Minibinder variants against a bacterial nucleotidyltransferase domain protein

The target was a nucleotidyltransferase domain-containing protein from candidate-phyla bacteria, possibly a single domain of it. The site comprised its N-terminal tail, the helix that follows, and a loop farther along the chain.

Target sequence: MAGKFSTEILDRVMAQERTQREQNRHKMLAAVFSALEKLSREISFEEAYIFGSLASPYLYFENSDIDIAFLGLKDEGFFQALAFLSRELEAEVDILQLESFARREKIMREGIKWKKKN

Starting binder, 72 residues: RRMSKSRLLELFGNFVRREREEREERGEDPGDDEDEVAFLIRAYGRFARRQGLPPDPAAVEAYIDEILAAAR

Predicted complex (target, then binder):
Amino acid sequence: MAGKFSTEILDRVMAQERTQREQNRHKMLAAVFSALEKLSREISFEEAYIFGSLASPYLYFENSDIDIAFLGLKDEGFFQALAFLSRELEAEVDILQLESFARREKIMREGIKWKKKN
Amino acid sequence: RRMSKSRLLELFGNFVRREREEREERGEDPGDDEDEVAFLIRAYGRFARRQGLPPDPAAVEAYIDEILAAAR
């Protein structure tokens, strides 16, 4: 016999929260794209990839980090990019440089790509 | 990482789903007197102990009240 009586209220609350969670994820994705566009006017890089929980449906929670991988970001610009993104997004941001990351293929295949327009 | 309210709800909901499935597998009938609120209060107590959080009864009821309010 199904346990229909025991969790109907909880199921409804969870569905509402999951919907709001996805709305928040899409809003942050848009904010990241805007921040990367602004950053690209000041620091040179070729491409960026959003990965981790922000790139995964339903996995972006209010305390999640924002994970961004760069192609072409030089060491000299690393701290400036991190500081700008952290401040602009008002969130914890982790960045890495794809050139030195052994598992970059997965990020480039599965991440959400941002590329500066030609 | 510190647990957000959303993450807590997800974990508690998964815990409740698992317990509901286990009761069903054991062939346990819900009693006529058991309602969702009473079940959730007891389930949260078990969940909190599993998380290493000894539950204060008032805090348990307050959390369940928050869930009920969100459902409206």
């Amino acid at each position: 016999m199904a346990g229909k009586f025991s969790t109907e209220i909880l199921d409804r609350v969870m569905a509402q929260e999951r919907t709001q969670r996805e709305q928040n994820r899409h809003k942050m994705l848009a904010a990241v794209f805007s921040a990367l566009e602004k950053l690209s006017r000041e620091i040179s890089f070729e491409e960026a990839y959003i990965f981790g929980s922000l790139a995964s449906p339903y996995l972006y929670f209010e305390n999640s980090d924002i994970d961004i991988a760069f192609l072409g970001l030089k060491d000299e610009g690393f701290f400036q990019a991190l500081a700008f993104l952290s401040r602009e997004l008002e969130a914890e941001v982790d960045i890495l440089q794809l050139e030195s990351f052994a598992r970059r293929e997965k990020i480039m295949r599965e991440g959400i790509k941002w590329k500066k327009k030609n | 990482r510190r647990m957000s309210k959303s993450r807590l709800l997800e974990l508690f909901g998964n815990f409740v789903r698992r317990e509901r499935e286990e009761r069903e597998e054991r062939g346990e009938d819900p009693g006529d007197d058991e309602d969702e609120v009473a079940f959730l209060i007891r389930a949260y107590g078990r969940f909190a102990r599993r998380q290493g959080l000894p539950p204060d009864p008032a805090a348990v009821e307050a959390y369940i009240d928050e869930i009920l309010a969100a459902a409206r």

Nothing was measured experimentally; all structures and effects on binding are computational predictions.

The starting binder had three helices. Its N-terminus and helix 1 lay along the target's helix and the Phe61 to Asn63 loop, helix 2 met target Ser6 to Leu10, and helix 3 reached target Ile9, Arg12 and Val13. Every replacement below is in the binder. Each variant was built on and compared with the template, the best design up to that point.

1. Glu24 to Gln, Glu36 to Arg and Leu40 to Ala were together expected to hurt binding. The variant could not be placed reliably on the target. In helix 2, Glu36 had hydrogen-bonded to the backbone of target Glu8, Ile9 and Leu10, where a helix begins and exposed NH groups suit a carboxylate. Arginine cannot accept such bonds, and alanine has less reach toward target Leu10 than Leu40 had. Glu24 had made no lasting contact.

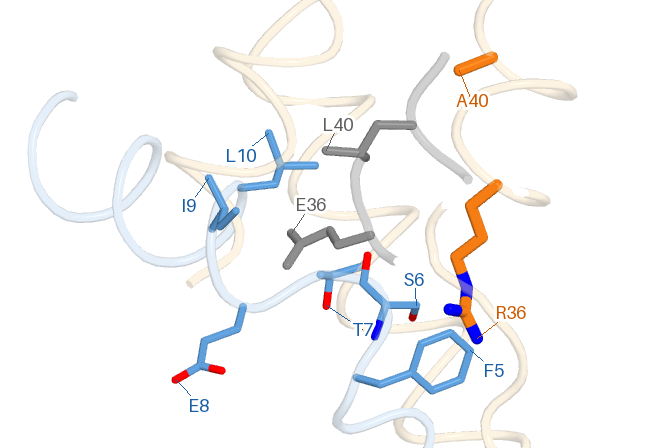
Glu36 to Arg and Leu40 to Ala, overlaid on the template's pose near target Phe5 to Leu10, with old side chains gray, new ones orange and target residues blue. Dashes in these pictures mark polar contacts in a single prediction; a bond that most other predictions lack is treated as absent in the text.

2. With Val16 to Leu, Arg20 to Asn and Ile67 to Leu, binding was expected to suffer. No dependable binding mode emerged. Arg20 in helix 1 had hydrogen-bonded to target Thr7 and formed a salt bridge with target Asp11, which a short, neutral asparagine could not reproduce. The leucines also reshaped side chains that had rested on target Leu10 and Val13, so the cause stayed open.

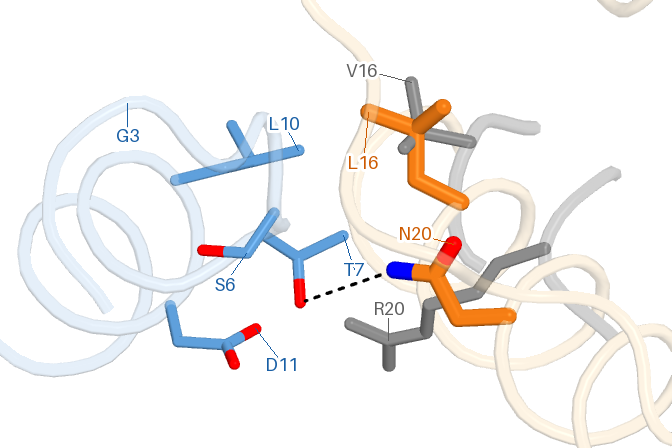
Arg20 to Asn and Val16 to Leu beside target Thr7, Leu10 and Asp11.

3. Ser4 to His, made alone, was expected to hurt. Ser4 had sat against target Glu62 just before helix 1, and the variant's position on the target was uncertain. A ring may fit poorly there, or serine may help start the helix; the contacts did not settle this.

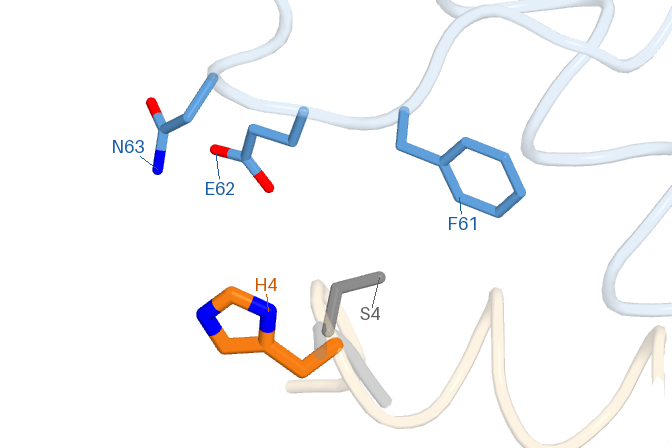
Ser4 to His near target Phe61, Glu62 and Asn63.

4. The combination of Arg7 to Lys, Arg20 to Glu and Phe39 to Leu was expected to weaken binding. No placement was convincing. Glutamate at position 20 would put a negative charge near target Asp11, arginine's former partner, making repulsion plausible. Arg7 had leaned on target Phe61, while Phe39 had no persistent contact.

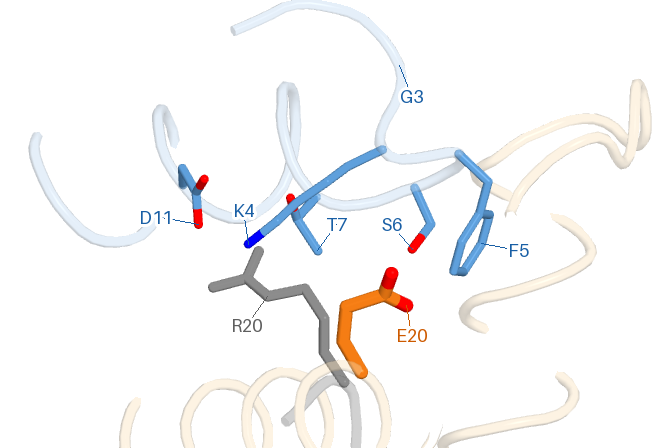
Arg20 to Glu beside target Phe5, Thr7 and Asp11.

5. Leu9 to Val, Val16 to Tyr and Glu34 to Phe were expected to hurt badly. The model found no trustworthy complex. In helix 1, Leu9 had nestled against target Val13, Met14 and Glu17, and Val16 against target Leu10. Shrinking one and enlarging the other may have spoiled the fit between the helices. Glu34, in a loop, had not engaged the target.

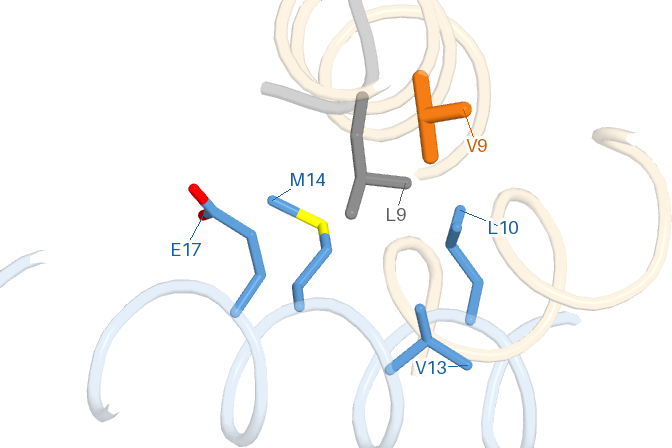
Leu9 to Val, overlaid on the template's pose near target Val13, Met14 and Glu17.

6. For Arg1 to His, Phe12 to Met and Glu36 to Tyr, the expected effect was harmful. How the variant would bind was unresolved. Arg1 had formed salt bridges with target Asp65 and Glu92, which a mostly neutral histidine would hardly sustain. Phe12 had touched target Leu10, and tyrosine lacks the carboxylate that Glu36 had offered the target's backbone.

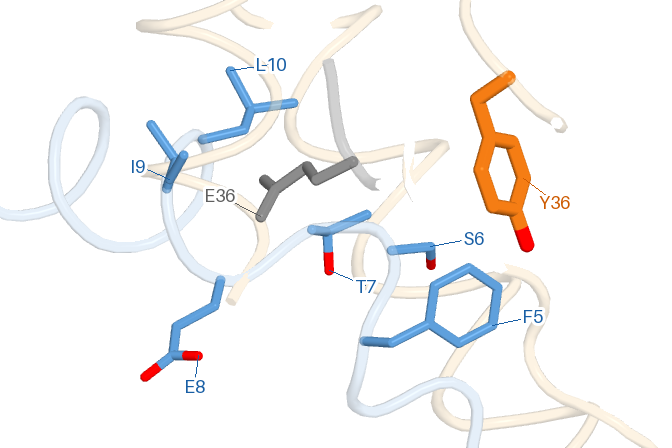
Glu36 to Tyr, overlaid on the template's pose near target Ser6 to Leu10.

7. Arg1 to His, Arg20 to Ser and Ile67 to Val were likewise expected to hurt. The docking was unreliable. Both arginines had paired with acidic target residues, and Ile67 had met target Val13, so lost charge pairing and shorter reach were both possible causes.

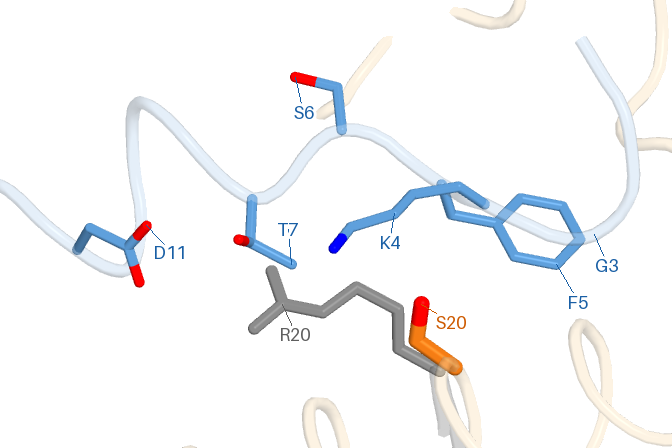
Arg20 to Ser near target Thr7 and Asp11.

8. On its own, Leu9 to Val was expected to hurt, though less than the set in variant 5. Again there was no credible binding mode. Valine is shorter and less favorable in helices, and probably could not fill leucine's place against target Val13, Met14 and Glu17. Being hydrophobic was apparently not enough.

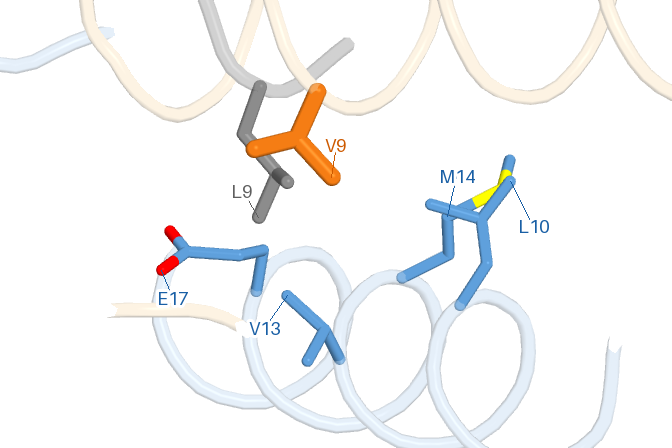
Leu9 to Val facing target Leu10, Val13, Met14 and Glu17.

9. Arg7 to Met, Glu36 to Arg and Ala71 to Arg were expected to reduce binding. The complex was poorly defined. Besides reversing the charge at position 36, the variant added a positive side chain at the end of helix 3, where the backbone of Ala71 had hydrogen-bonded to target Arg12. Either could have been unfavorable, as could the change beside target Phe61 at position 7.

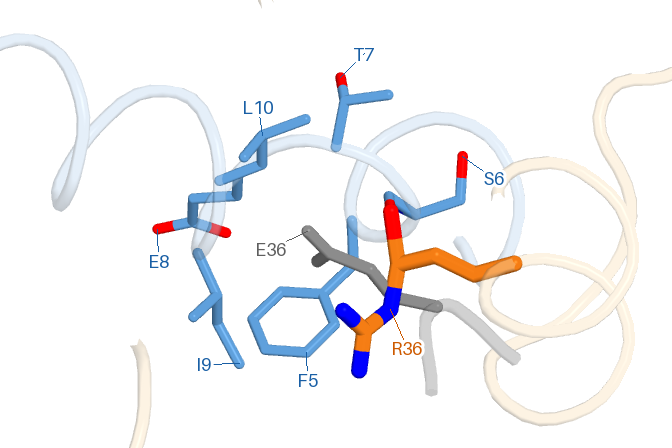
Glu36 to Arg near target Ser6 to Leu10.

10. Pro30 to Ala was expected to help. Pro30, in the loop between helices 1 and 2, had rested on target Phe5. Alanine held no steady contact, while binder Phe39 gained one with target Thr7. That exchange does not clearly explain the gain, although removing proline frees a backbone NH and may have let the loop settle. This variant became the template.

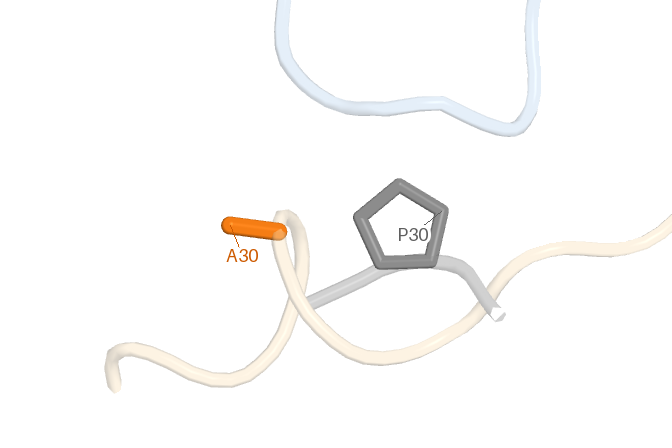
Pro30 to Ala, with the earlier binder overlaid on the new pose and no target residue close enough to draw.

11. Arg17 to Tyr was expected to make little difference. Arg17 in helix 1 had no regular partner, whereas tyrosine lay against target Leu10 and Met14 and hydrogen-bonded to target Asp11. Binder Ala71 also reached target Ile9. However, the binder lost the Arg20 salt bridge to target Asp11, along with the packing of Ser6 on target Glu17 and of Phe12 on target Leu10. Gains and losses seemed to cancel, and the template was unchanged.

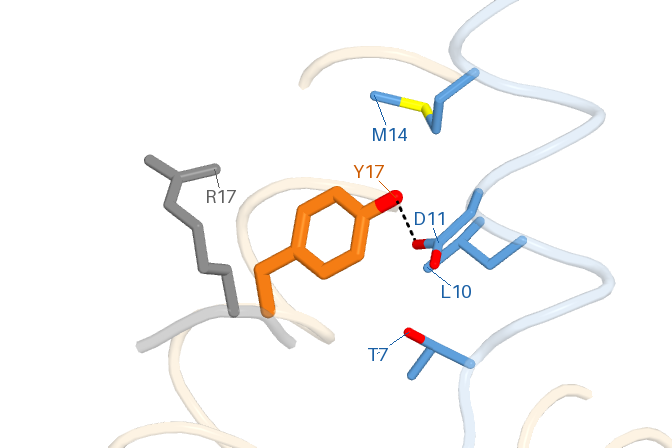
Arg17 to Tyr beside target Thr7, Leu10, Asp11 and Met14.

12. Arg7 to Glu, Glu10 to Val and Arg17 to Tyr were expected to help greatly. Binder Glu10 had formed salt bridges with target Arg18 and Arg21 but sat close to the like charge of target Glu17. Valine shed all these charge interactions and stayed against target Phe61. Binder Glu7 kept its own contact with that ring and added a hydrogen bond to target Asn63. Tyr17 met target Thr7, Leu10 and Asp11, while the Arg20 salt bridge and contacts from Phe12 and Phe39 dropped away. Since Tyr17 alone had been neutral, the gain probably needed one or both other replacements, perhaps through relieved repulsion and nonpolar packing on target Phe61. All three entered the template.

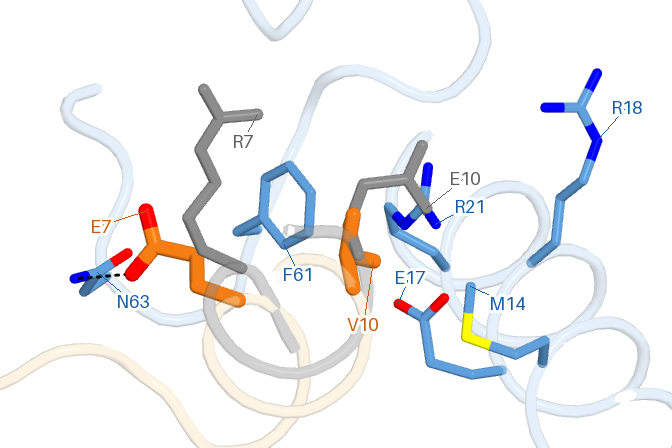
Glu10 to Val and Arg7 to Glu near target Glu17, Arg18, Arg21, Phe61 and Asn63.

13. Asp33 to Leu, Glu34 to Val and Ala71 to Tyr carried a large expected penalty. The binder no longer docked convincingly. Tyrosine may have crowded the spot where Ala71's backbone met target Arg12. The two acidic loop residues had no stable target contacts, but making them hydrophobic could have disturbed the approach to helix 2.

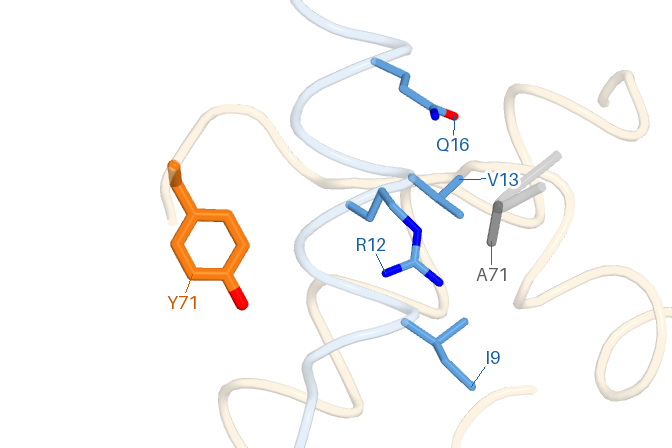
Ala71 to Tyr, overlaid on the template's pose near target Ile9, Arg12, Val13 and Gln16.

14. Ser4 to Ile, Ser6 to Phe and Phe39 to Asp were expected to hurt severely. Binder Phe6 spread across target Glu17, Gln20, Arg21 and Phe61, and its backbone bonded to target Glu62. Yet the serines' hydrogen bonds to target Glu62 and Glu17 disappeared, and Ile4 only grazed the target. Asp39 gave up phenylalanine's packing on target Phe5, and binder Arg2 lost its backbone bond to target Asn63. Broader contact at one position evidently did not repay these losses.

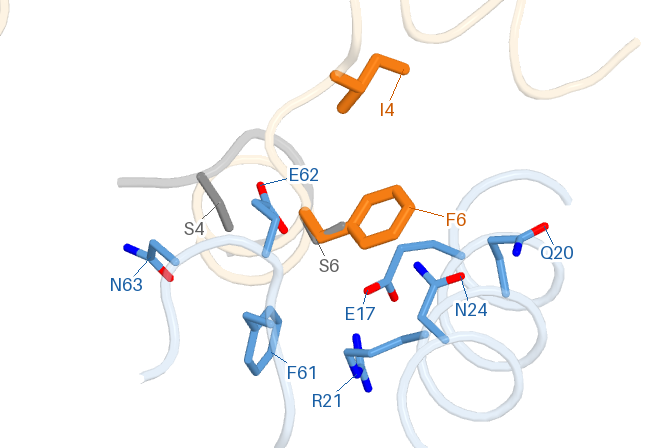
Ser6 to Phe and Ser4 to Ile near target Glu17, Gln20, Arg21, Phe61 and Glu62.

15. After Gly13 to Leu, Ala70 to Met and Arg72 to Leu, binding was expected to be much poorer. No clear arrangement was found. Gly13 in helix 1 had just brushed target Leu10 and Met14, and Ala70 had sat on target Val13, so larger side chains may have held the surfaces apart. The terminal Arg72 had no firm contact.

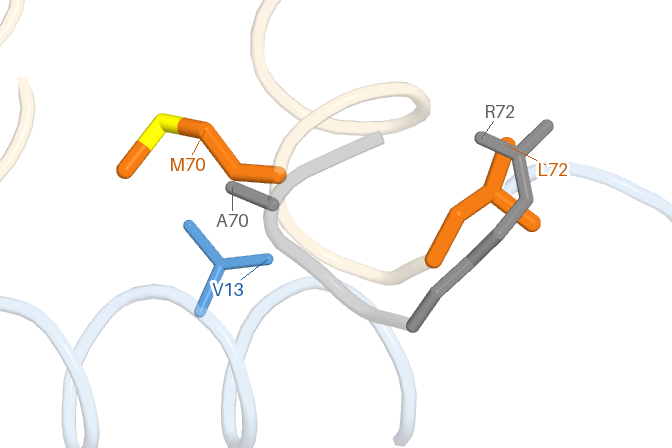
Ala70 to Met and Arg72 to Leu near target Val13.

16. Arg23 to Leu, Asp29 to Val and Asp56 to Thr were expected to improve binding. Leu23, late in helix 1, kept arginine's contact with target Phe5 using a wholly nonpolar side chain. Val29 met target Gly3, which aspartate had not, and the backbone of Ala30 hydrogen-bonded to that glycine's backbone. Binder Glu36 added a bond to target Ser6 and Leu40 packed against target Leu10, though Ser4 lost its packing on target Glu62. Position 56 remained outside the interface. A better hold on the target's tail was a likely explanation, and all three were carried forward.

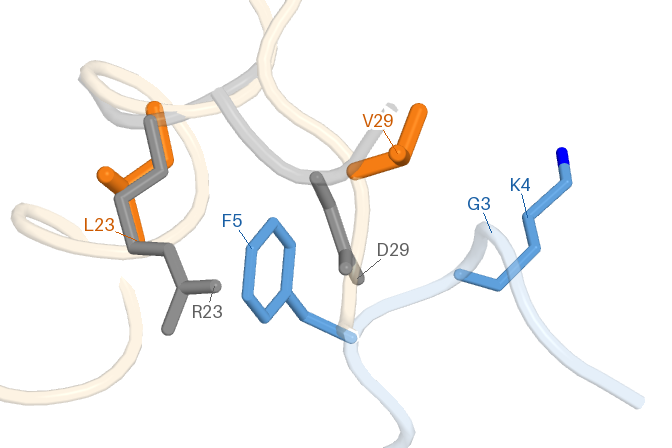
Asp29 to Val and Arg23 to Leu beside target Gly3, Lys4 and Phe5.

17. Glu28 to Arg, Glu36 to Pro and Ala71 to Pro were expected to do major harm. The binder shifted on the target. Pro36 touched only target Ile9, with none of glutamate's hydrogen bonds. Pro71 lost the link to target Arg12, and Arg28 lost a faint contact with target Phe5. Binder Leu23, Ala30 and Ala70 also came away. Both prolines fell in helices, which they may have distorted.

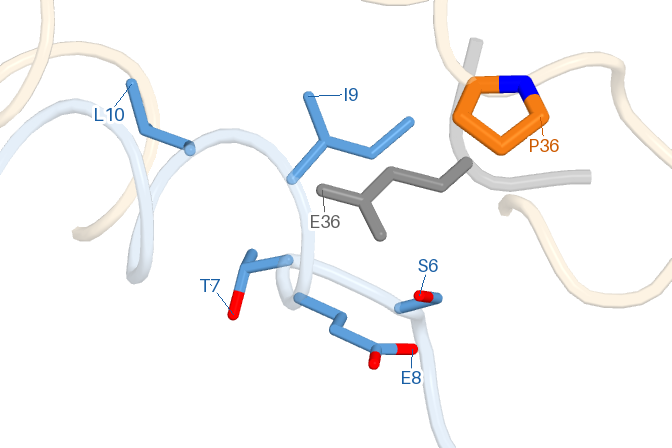
Glu36 to Pro near target Ser6 to Leu10.

18. Gly13 to Phe, Glu36 to Lys and Leu68 to Glu were expected to hurt considerably. The variant had no well-supported position. It put bulk close to target Leu10 and Met14, removed the carboxylate from the start of the target's helix, and introduced a charge where Leu68 had covered target Ile9. Any of these could have contributed.

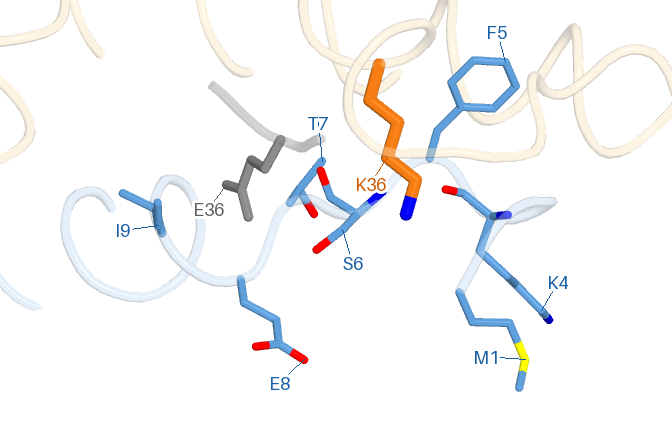
Glu36 to Lys, overlaid on the template's pose near target Lys4 to Ile9.

19. Arg2 to Pro, Ile67 to Gln and Ala70 to Glu were expected to weaken binding sharply. Pro2 kept the backbone bond to target Asn63, and binder Ser4 and Ser6 gained hydrogen bonds to target Glu62. Gln67 pressed on target Val13, which isoleucine had only skimmed, but Glu70 lost alanine's contact with it. Polar groups may suit this hydrophobic patch poorly, though the contacts did not account for so large a drop.

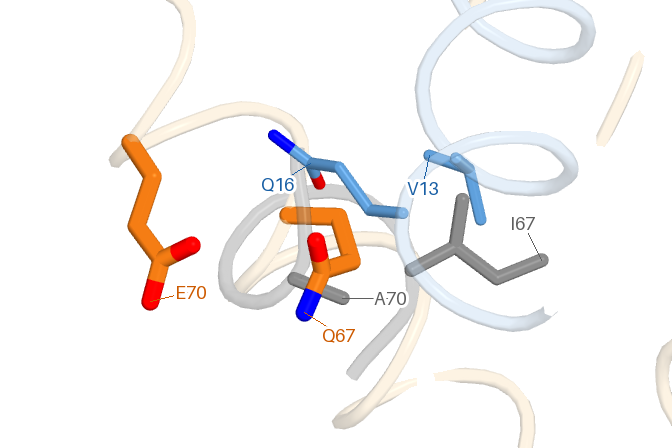
Ile67 to Gln and Ala70 to Glu near target Val13 and Gln16, with the earlier binder overlaid on the new pose.

Variant 16 was the best design overall, with a confidently modelled interface and far better predicted binding than the start. It carried Arg7 to Glu, Glu10 to Val, Arg17 to Tyr, Arg23 to Leu, Asp29 to Val, Pro30 to Ala and Asp56 to Thr.

Final binder: RRMSKSELLVLFGNFVYREREELEERGEVAGDDEDEVAFLIRAYGRFARRQGLPPTPAAVEAYIDEILAAAR

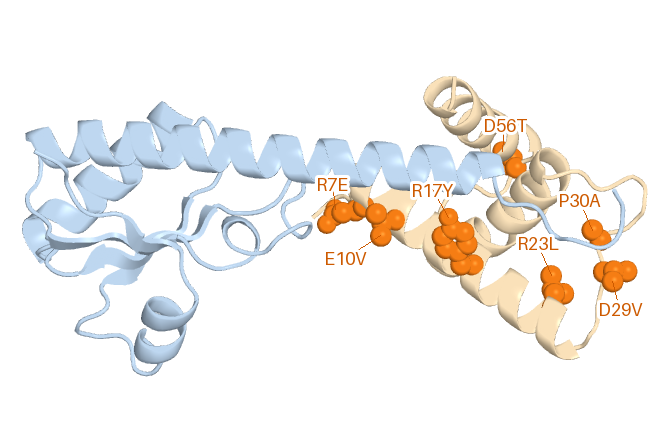
The whole final complex, with the target pale blue, the binder pale orange and side chains that differ from the start as orange spheres.

Against the target's helix, the predictions favored closely fitted nonpolar side chains: binder Leu9 on target Val13 and Met14, Val16 and Leu40 on target Leu10, Leu68 on target Ile9, and Ala70 on target Val13. Around the target's tail they favored binder Leu23, Ala30 and Phe39 on target Phe5, with Val29 and the Ala30 backbone at target Gly3. Beside target Phe61 they favored binder Val10 together with Glu7, which also reached target Asn63.

The favored polar anchors were binder Glu36 at the start of the target's helix, Arg20 at target Thr7, and Ser6 at target Glu17. Binder Tyr17 bonded to target Asp11 but brought no predicted gain alone.

The predictions argued against valine at binder position 9, histidine at 4 and proline at 30, each compared through a single replacement. Evidence from combined replacements also counted against losing Glu36 or Arg20, enlarging Gly13, Ala70 or Ala71, putting charge against target Ile9 or Val13, and adding prolines to the helices. Overall, the predictions favored snug packing and well-placed hydrogen bonds over added bulk or keeping every salt bridge.